The binder covered a mixed surface on the archaeal small ribosomal subunit protein eS24: a greasy loop, the face of a few strands, and a helical stretch where hydrophobic side chains sit among basic ones. The first two helices of the 91-residue minibinder lay across it. Every structure and outcome here was computed, with no binding measurement behind it.

Target sequence: MVEVKIVNDYKNILIGRREINFEILHEKSSTPKREEVKEKIAAKFGVKPEQVYILSMKTKTNSWITVGVAHIYDSEERAKLILPKHIIARNAPKISREEKSES

Starting binder, the initial parent sequence: NDKEIYQFIALLYETFVLGIEDAKDDGEFSDEFLKDMAEDMADKAMYLMPGVSPLRLLSFFKKVMAKAEDKELARRLEKLVDAYLKRKAAQ

Predicted starting complex, target first:
């Protein structure tokens, strides 16, 4: 079982996002998948997983600690206006990753 | 106003740099990728600030990039953003 620890939490009111630095302690486990990390962060902040976007995740050399940066946007619409397309694609649900049909 | 324009462009640039650095760590970094990122960033600036001309946006991008921590990345992005926004201004 992995534990996600929130190291820093900053709310950028200007563009309606939370900027999060997090750490994952994954003793005797492989680095968690981005989707698992999104779900755990979403649970901690009481938001939907699709509101959480992982911008980076790196495992520190010779350790069981992964550090990362995530954003939580007020809406998917806001996230799409700000985030690079490739970050959006990486954080999209697996089946609808490249179709950005929003009707 | 100029202060708000600068702040938005600075936020866009910082956000995109994080995405570029993540791609470098994953081994997905290429000249074509960087061009796509620069054009995506410029497009978002135009969408967020539709009343600001592409050439005026470019002047703010140059100001933001002049203060960038990674000077080499900023130089490469400036060249790409410059070319793209000048093309848009000509349309």
């Amino acid at each position: 079982m992995v534990e996600v620890k929130i190291v820093n939490d900053y709310k950028n009111i200007l563009i309606g996002r939370r900027e999060i630095n997090f750490e994952i302690l994954h003793e005797k486990s492989s680095t968690p998948k981005r989707e698992e990390v999104k779900e755990k962060i979403a649970a901690k902040f009481g938001v939907k997983p699709e509101q959480v976007y992982i911008l980076s995740m790196k495992t520190k050399t010779n350790s069981w600690i992964t550090v990362g940066v995530a954003h939580i946007y007020d809406s998917e619409e806001r996230a799409k206006l700000i985030l690079p397309k490739h970050i959006i694609a990486r954080n999209a649900p697996k089946i609808s990753r490249e179709e950005k049909s929003e009707s | 106003n100029d202060k708000e324009i600068y702040q938005f462009i600075a936020l866009l640039y910082e956000t995109f740099v994080l995405g570029i650095e993540d791609a470098k760590d994953d081994g997905e970094f290429s000249d074509e990728f960087l061009k796509d990122m620069a054009e995506d960033m410029a497009d978002k600036a135009m969408y967020l600030m539709p009343g600001v001309s592409p050439l005026r946006l470019l002047s703010f991008f140059k100001k933001v990039m002049a203060k960038a921590e990674d000077k080499e990345l900023a130089r490469r992005l400036e060249k790409l953003v410059d070319a793209y926004l000048k093309r848009k201004a000509a349309q």

## Mutant 1: F8H+D22Y+D25E+D40A

The binder's Phe8 lay against target Leu14 and Ile15, and Asp22 formed salt bridges with target Arg34 and Arg90. Asp25 paired with target Lys58, and Asp40 hydrogen-bonded to the target's Lys85 backbone. In this variant, the predicted interaction was greatly weakened. No reliable pose emerged. Removing the acid between the arginines was a plausible cause, though the other substitutions could have contributed.

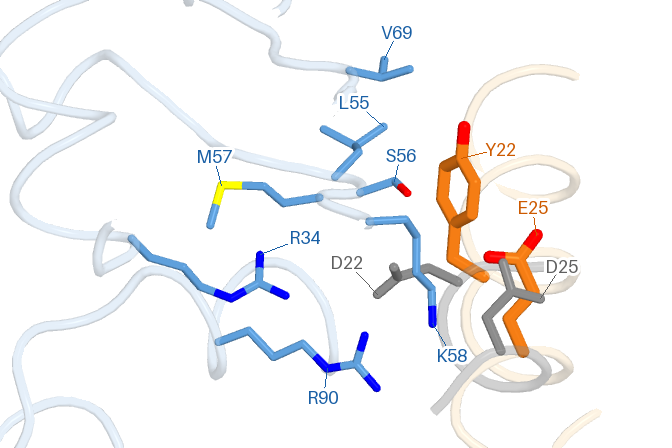
D22Y and D25E near target Arg34, Lys58 and Arg90, with old side chains gray, new ones orange and target residues blue. The close-ups each come from a single predicted structure, whose polar contacts are dashed; the discussion ignores those that don't recur across predictions.

## Mutant 2: L11T+L12M+F16I+D26N

Binder Leu11 touched target Leu14 and Ile15, Leu12 touched target Ile82, and Phe16 covered target Leu83 and Pro84. Asp26 paired with target Arg90. Predicted affinity decreased relative to the parent sequence. Thr11 kept only Ile15, Met12 had no lasting contact, Ile16 kept only Pro84, and neutral Asn26 just grazed Arg90. Thinner packing and the lost salt bridge probably added up.

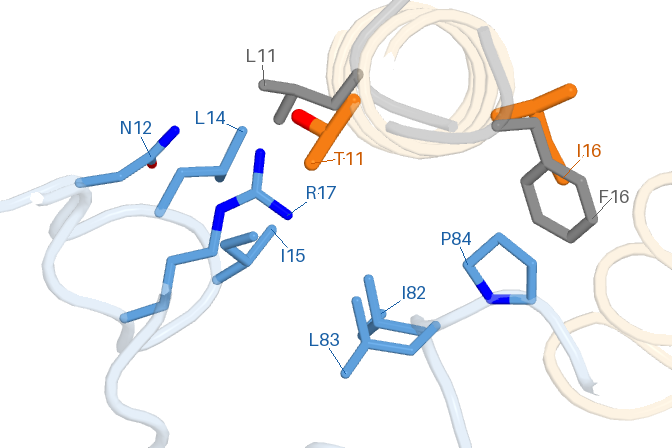
L11T and F16I beside target Leu14, Ile15, Leu83 and Pro84.

## Mutant 3: L11S+F16Y+D25E+L48Y

These substitutions replaced binder Leu11 and Phe16 on their hydrophobic patches, Asp25 at target Lys58, and Leu48 against target Leu81 and Ile82. They hurt predicted binding. Ser11 hydrogen-bonded to target Asn12 and Arg17, Tyr48 did so to target Arg78, and Glu25 kept the salt bridge, but Tyr16 missed target Leu83. The new hydrogen bonds apparently did not repay the lost nonpolar contact.

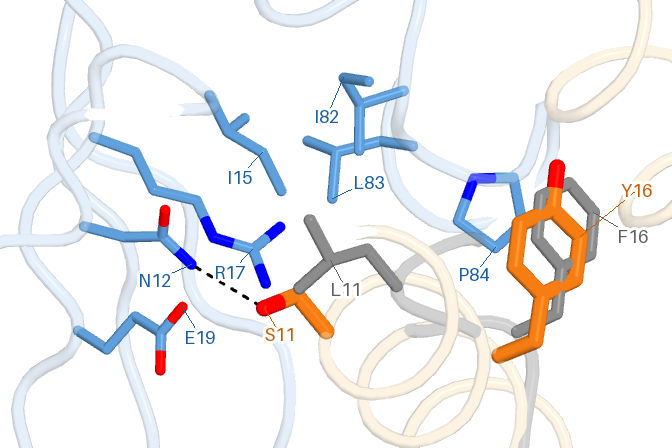
L11S and F16Y with target Asn12, Ile15, Arg17 and Pro84.

## Mutant 4: D26N+D40I+K44V+L48Y

Binder Asp26 held target Arg90, while Asp40, Lys44 and Leu48 lined the target from Leu81 to Lys85, with Lys44 hydrogen-bonding to the Leu83 backbone. The modelled interaction was much weaker, and the binder could not be placed with confidence. Isoleucine and valine side chains cannot form hydrogen bonds and are mediocre helix formers, so the second helix may have lost its grip.

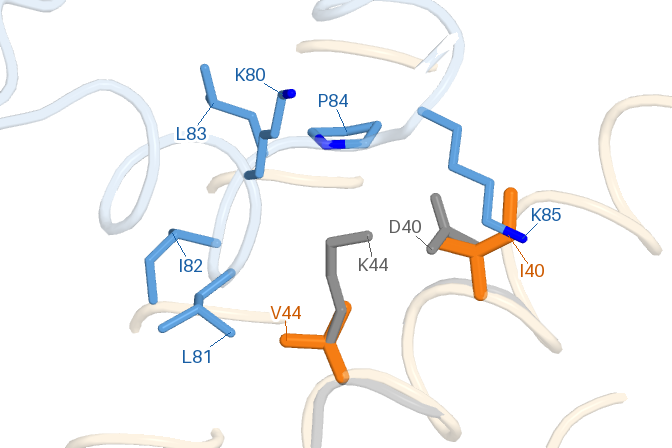
K44V and D40I overlaid on the parent's pose, along target Lys80 to Lys85.

## Mutant 5: D25S+E28D

The binder's Asp25 and Glu28 formed salt bridges with target Lys58 and Arg90, respectively. Predicted affinity roughly matched the parent sequence, which was kept. Ser25 only brushed Lys58, and the shorter Asp28 made no stable contact. Both bridges therefore looked dispensable, perhaps because Asp22 and Asp26 remained to serve Arg90.

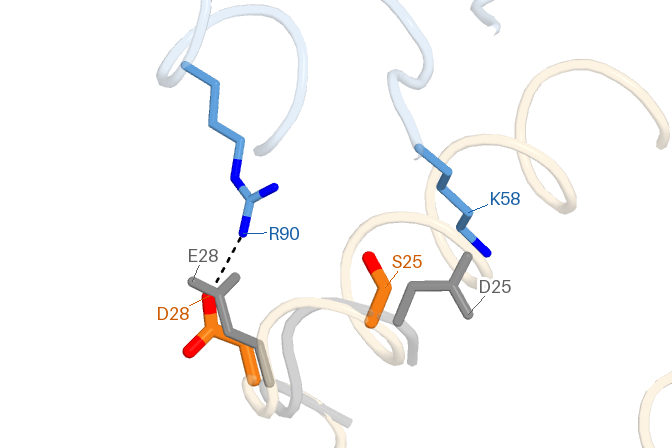
D25S and E28D near target Lys58 and Arg90.

## Mutant 6: K67E+R76Q+K79P+D82E

All four positions lay on the binder's third and fourth helices, away from any steady target contact. Changing them left predicted binding essentially unchanged, and the mutant was not adopted. The new residues also stayed clear of the target. That probably explained the tolerance, although a helical proline could still cost folding stability.

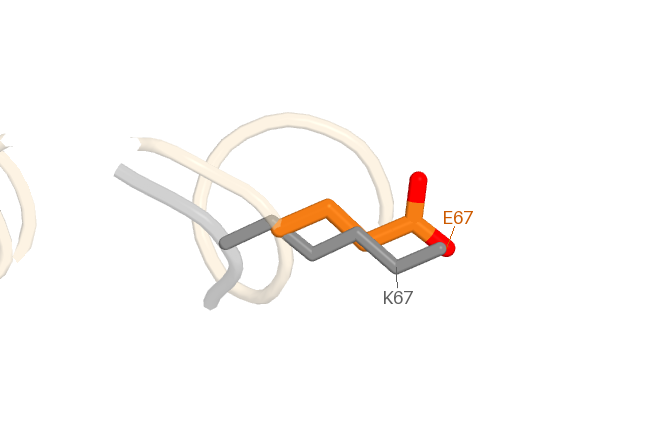
K67E, with no target residue close enough to draw.

## Mutant 7: D40E+S59E

Binder Asp40 bonded to the target's Lys85 backbone, while Ser59 was off the interface. In this variant, the predicted interaction was preserved, and the parent stayed. Glu40 kept the hydrogen bond and also reached target Pro84, and Glu59 made no contact. Either acid seemed to suit position 40.

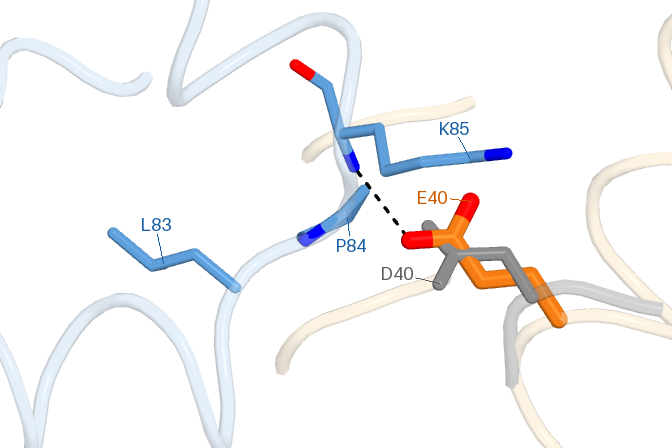
D40E beside target Leu83, Pro84 and Lys85.

## Mutant 8: T15I+L48Y

The binder's Thr15 hydrogen-bonded to target Arg17, and Leu48 rested on target Leu81 and Ile82. Computed affinity fell below that of the parent sequence. The new isoleucine touched target Arg17, His71, Leu83 and Pro84 but lacked the hydrogen bond, while Tyr48 left its patch and skimmed target Leu14 and Ile15. Either loss might have outweighed the added packing.

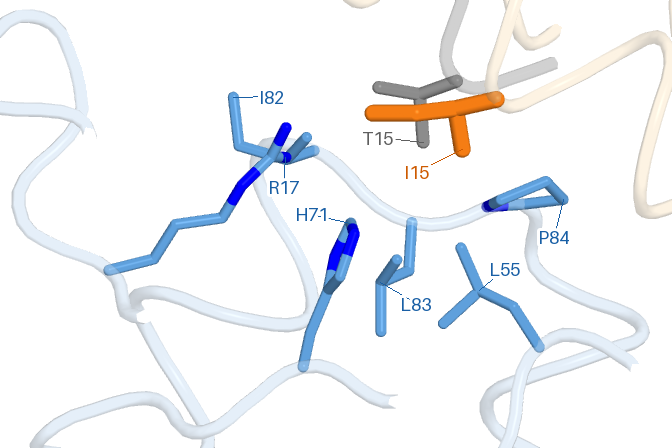
T15I among target Arg17, His71, Leu83 and Pro84.

## Mutant 9: Q7R+K44R

Binder Gln7 grazed target Leu14. Lys44 lay along target Leu81, Ile82 and Leu83 and bonded to the Leu83 backbone. This pair hurt predicted binding. Arg7 still only grazed Leu14, while Arg44 bonded to the target backbone at Lys80, Leu81 and Leu83 but kept nonpolar contact only with Leu81. Lysine's slim chain may have fitted better, though Q7R could also have mattered.

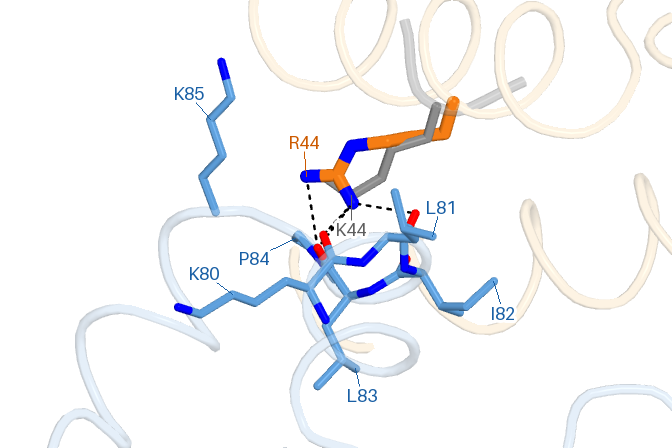
K44R against target Lys80 to Lys85.

## Mutant 10: E4L+L11A

Binder Glu4 had no stable contact, and Leu11 touched target Leu14 and Ile15. In this variant, the predicted interaction was strengthened, and it became the parent sequence. Leu4 lightly touched Leu14, and Ala11 kept Ile15. The contacts alone hardly explained the gain. Position 11 evidently did not need bulk, and helix-friendly, nonpolar alanine may have suited it better than serine or threonine, but E4L could equally have been responsible.

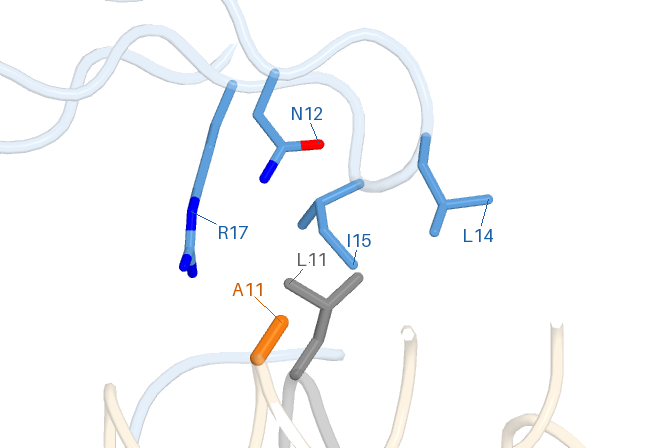
L11A near target Asn12, Leu14, Ile15 and Arg17.

## Mutant 11: F8V+L12R+D25A+Y47F

Binder Phe8 covered target Leu14 and Ile15, and Leu12 met target Ile82. Asp25 by now only brushed target Lys58, and Tyr47 touched target Leu81. Predicted affinity dropped sharply relative to the parent sequence. Val8 lost contact altogether, and Arg12 touched Ile82 and bonded to its backbone, while Ala25 and Phe47 behaved like their predecessors. The missing ring and a charge in a greasy spot were the likeliest causes.

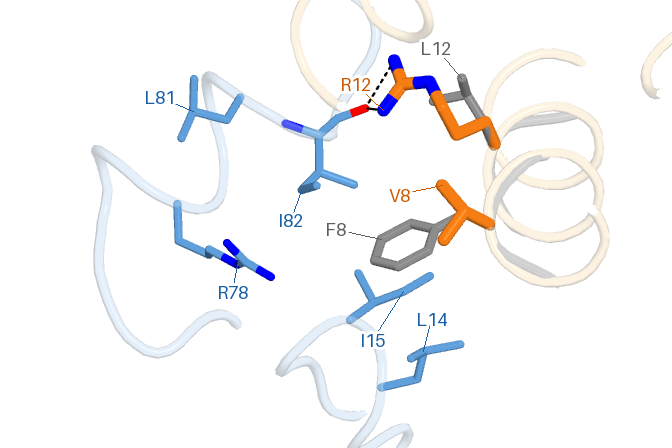
F8V and L12R with target Leu14, Ile15 and Ile82.

## Mutant 12: F16W+I20S+M37S+K44L

Binder Phe16 and Met37 both touched target Pro84, with Phe16 also on Leu83 and Met37 on His86. Ile20 skimmed target His86, and Lys44 held the target's Leu83 backbone. The substitutions badly hurt predicted binding. Ser20 gained a hydrogen bond to His86, but Trp16 lost Leu83, Ser37 lost contact, and Leu44 touched only target Leu81 and Ile82. Stripping so much from around Pro84 probably did the damage.

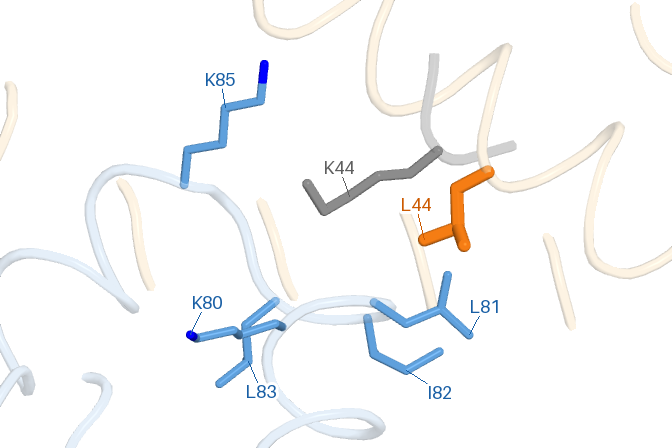
K44L beside target Leu81, Ile82 and Leu83.

## Mutant 13: L18I+K44E

The binder's Leu18 sat on target Leu55 and Val69, and Lys44 again supplied its bond to the target's Leu83 backbone. In this variant, the predicted interaction was greatly weakened. Ile18 kept only Leu55, and Glu44 touched target Leu81 and Ile82 without the hydrogen bond. Backbone carbonyls welcome a donor and repel a carboxylate, so K44E was the stronger suspect, although it was not tested alone.

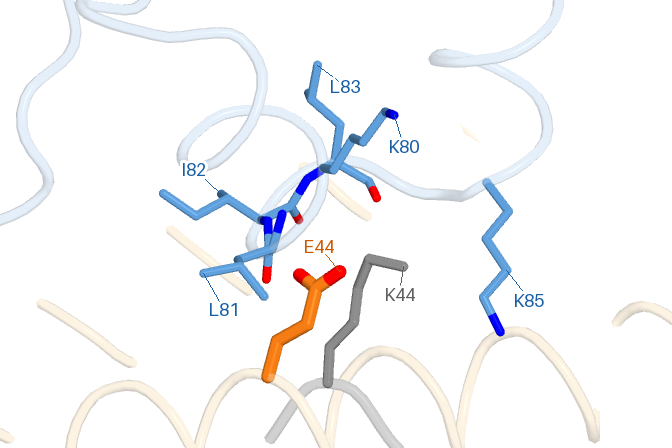
K44E facing target Leu81, Ile82 and Leu83.

## Mutant 14: Q7N+F8I+L18R+E28F

Binder Gln7 grazed target Leu14, Phe8 covered target Leu14 and Ile15, Leu18 touched target Leu55 and Val69, and Glu28 paired with target Arg90. Predicted affinity decreased relative to the parent sequence. Asn7 and Ile8 both met Leu14, but Ile8 missed Ile15. Arg18 kept the leucine's partners, and Phe28 brushed target His86 and Arg90. Reduced coverage of the loop, or a charge against nonpolar strand residues, may have been the cost.

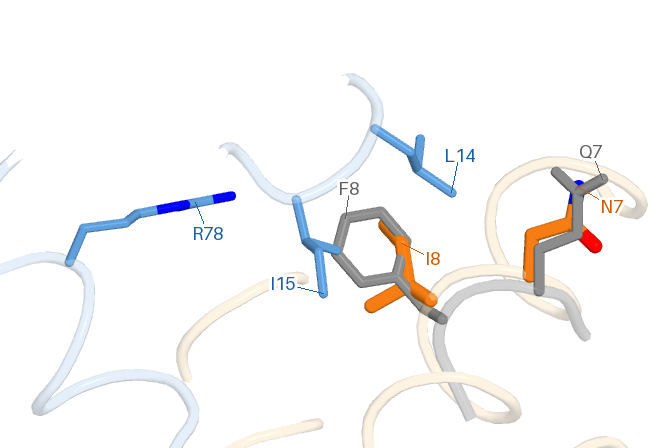
F8I and Q7N near target Leu14, Ile15 and Arg78.

## Mutant 15: T15V+G19D+D26S+K44Q

Binder Thr15, the Gly19 backbone and Lys44 hydrogen-bonded to target Arg17, His86 and the Leu83 backbone, respectively, and Asp26 paired with target Arg90. Replacing them severely hurt predicted binding, leaving no trustworthy pose. With so many polar anchors altered together, none could be singled out. Aspartate may also have been too large for a site that had held glycine.

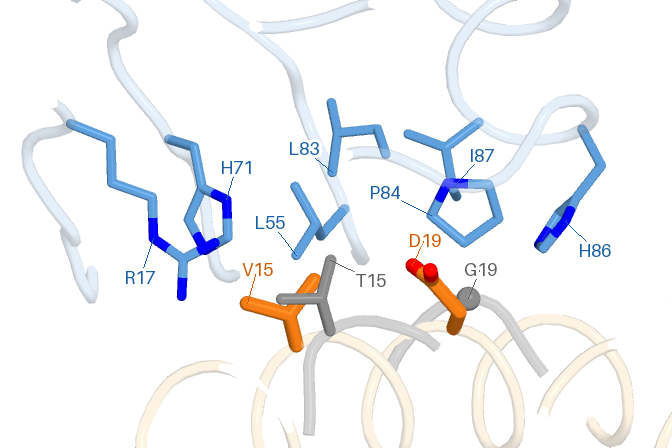
T15V and G19D with target Arg17, Pro84 and His86.

## Mutant 16: F33H+L48M

Binder Phe33 touched target His86, and Leu48 touched target Leu81 and Ile82. The modelled interaction was preserved, and the parent sequence was retained. His33 made no lasting contact and Met48 kept only Leu81, while binder Ala23 picked up His86. Binder Lys44 also lost its bond to target Leu83, so that bond alone seemed unlikely to explain the sensitivity of position 44.

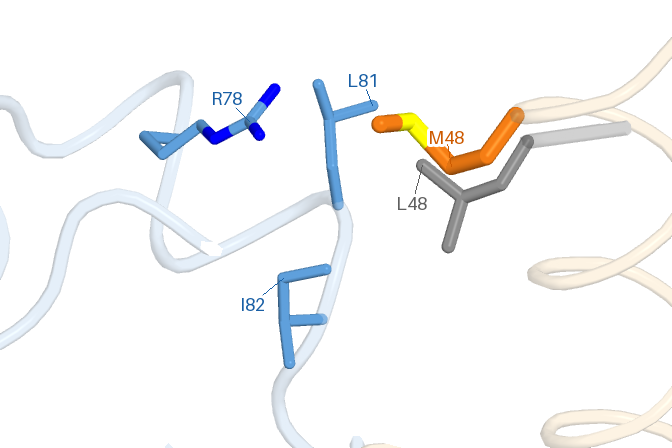
L48M near target Arg78, Leu81 and Ile82.

## Mutant 17: E21K+D40E+Y47Q+K63R

Binder Glu21 and Lys63 had no steady contacts, Asp40 bonded to the target's Lys85 backbone, and Tyr47 leaned on target Leu81. Predicted affinity increased, and this mutant became the parent sequence. Glu40 kept the bond and added target Pro84, Gln47 only brushed Leu81, and Lys21 and Arg63 stayed off the target. Elsewhere, binder Leu4 settled onto target Leu14 and Thr15 reached target Ile82. Since D40E had brought no gain in mutant 7, the improvement could not be assigned to it, and a subtle reseating of the helices may have contributed.

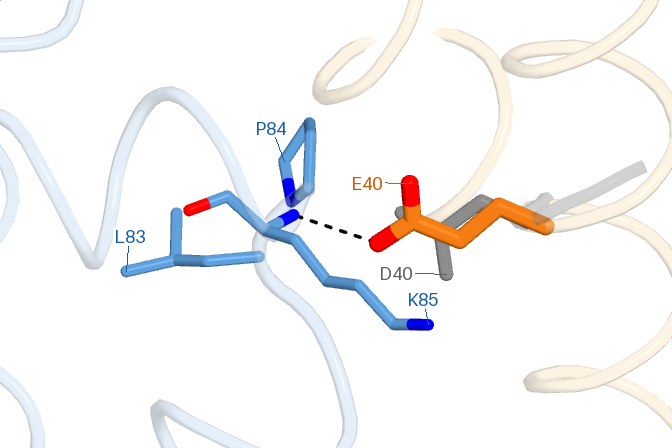
D40E next to target Leu83, Pro84 and Lys85.

## Mutant 18: Q7L+F33I

Binder Gln7 now rested on target Leu14, while Phe33 only grazed target His86. These substitutions made little difference to predicted binding and were not carried forward. Leu7 kept Leu14, and Ile33 made no stable contact. As with histidine earlier, the phenyl ring at position 33 appeared expendable.

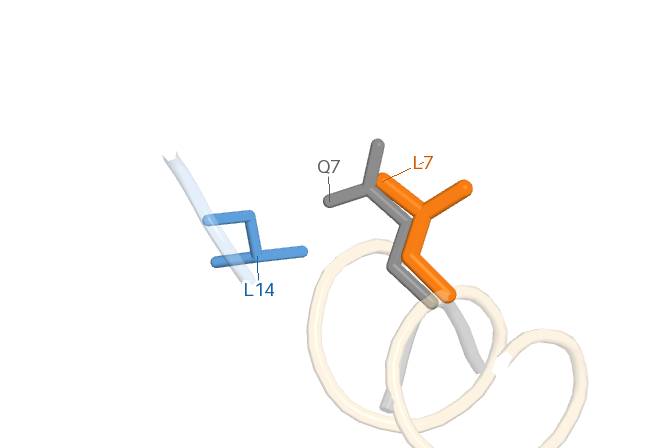
Q7L beside target Leu14.

## Mutant 19: L12F+E14F+G19A+D25P

Binder Leu12 touched target Ile82, Glu14 had no steady partner, the Gly19 backbone bonded to target His86, and Asp25 skimmed target Lys58. In this variant, the predicted interaction was drastically weakened, and no dependable pose was found. Even a methyl group at position 19 might have crowded His86, but proline in the first helix or the added aromatic bulk could also have been responsible.

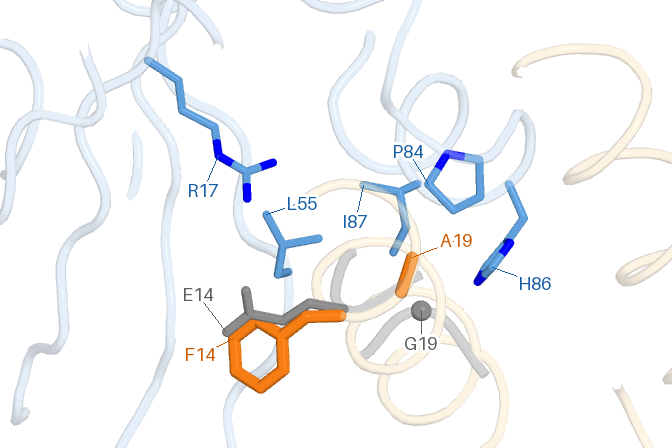
G19A and E14F overlaid on the parent's pose, near target Arg17, Pro84 and His86.

## The final design and what the target favored

The best design was mutant 17, carrying E4L+L11A+E21K+D40E+Y47Q+K63R relative to the start. It was predicted to bind far better than the starting binder, with a confidently modelled interface.

Final sequence: NDKLIYQFIAALYETFVLGIKDAKDDGEFSDEFLKDMAEEMADKAMQLMPGVSPLRLLSFFKRVMAKAEDKELARRLEKLVDAYLKRKAAQ

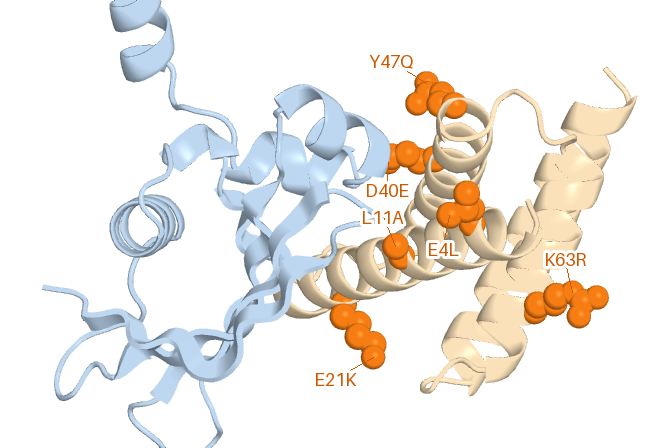
The final complex, with the target pale blue, the binder pale orange and side chains that differ from the start as orange spheres.

Because substitutions always came in groups, the preferences at single positions remained inferences. The predictions favored nonpolar cover for the target's Leu14 and Ile15, from binder Leu4, Phe8 and a small Ala11. For the target's Leu81 to Pro84 stretch, they favored binder Leu12, Phe16, Met37 and leucine or methionine at 48. Isoleucine, tyrosine and tryptophan at 16 all missed target Leu83. Binder Leu18 supplied the nonpolar partner for target Leu55.

Among the polar contacts, the predictions favored binder Thr15 at target Arg17, Gly19 against target His86, and Asp22 and Asp26 facing the basic site formed by target Arg34 and Arg90. On the second helix they favored an acid at 40 and lysine at 44, both reaching the target backbone. Every mutant that replaced Lys44 fared worse, even with arginine.

Binder positions 25, 28 and 33 and the tested sites on the rear helices had room for change. The predictions argued against shrinking Phe8, adding a side chain at 19, neutralizing Asp22 or Asp26, putting tyrosine at 48, or trading close nonpolar packing for extra hydrogen bonds.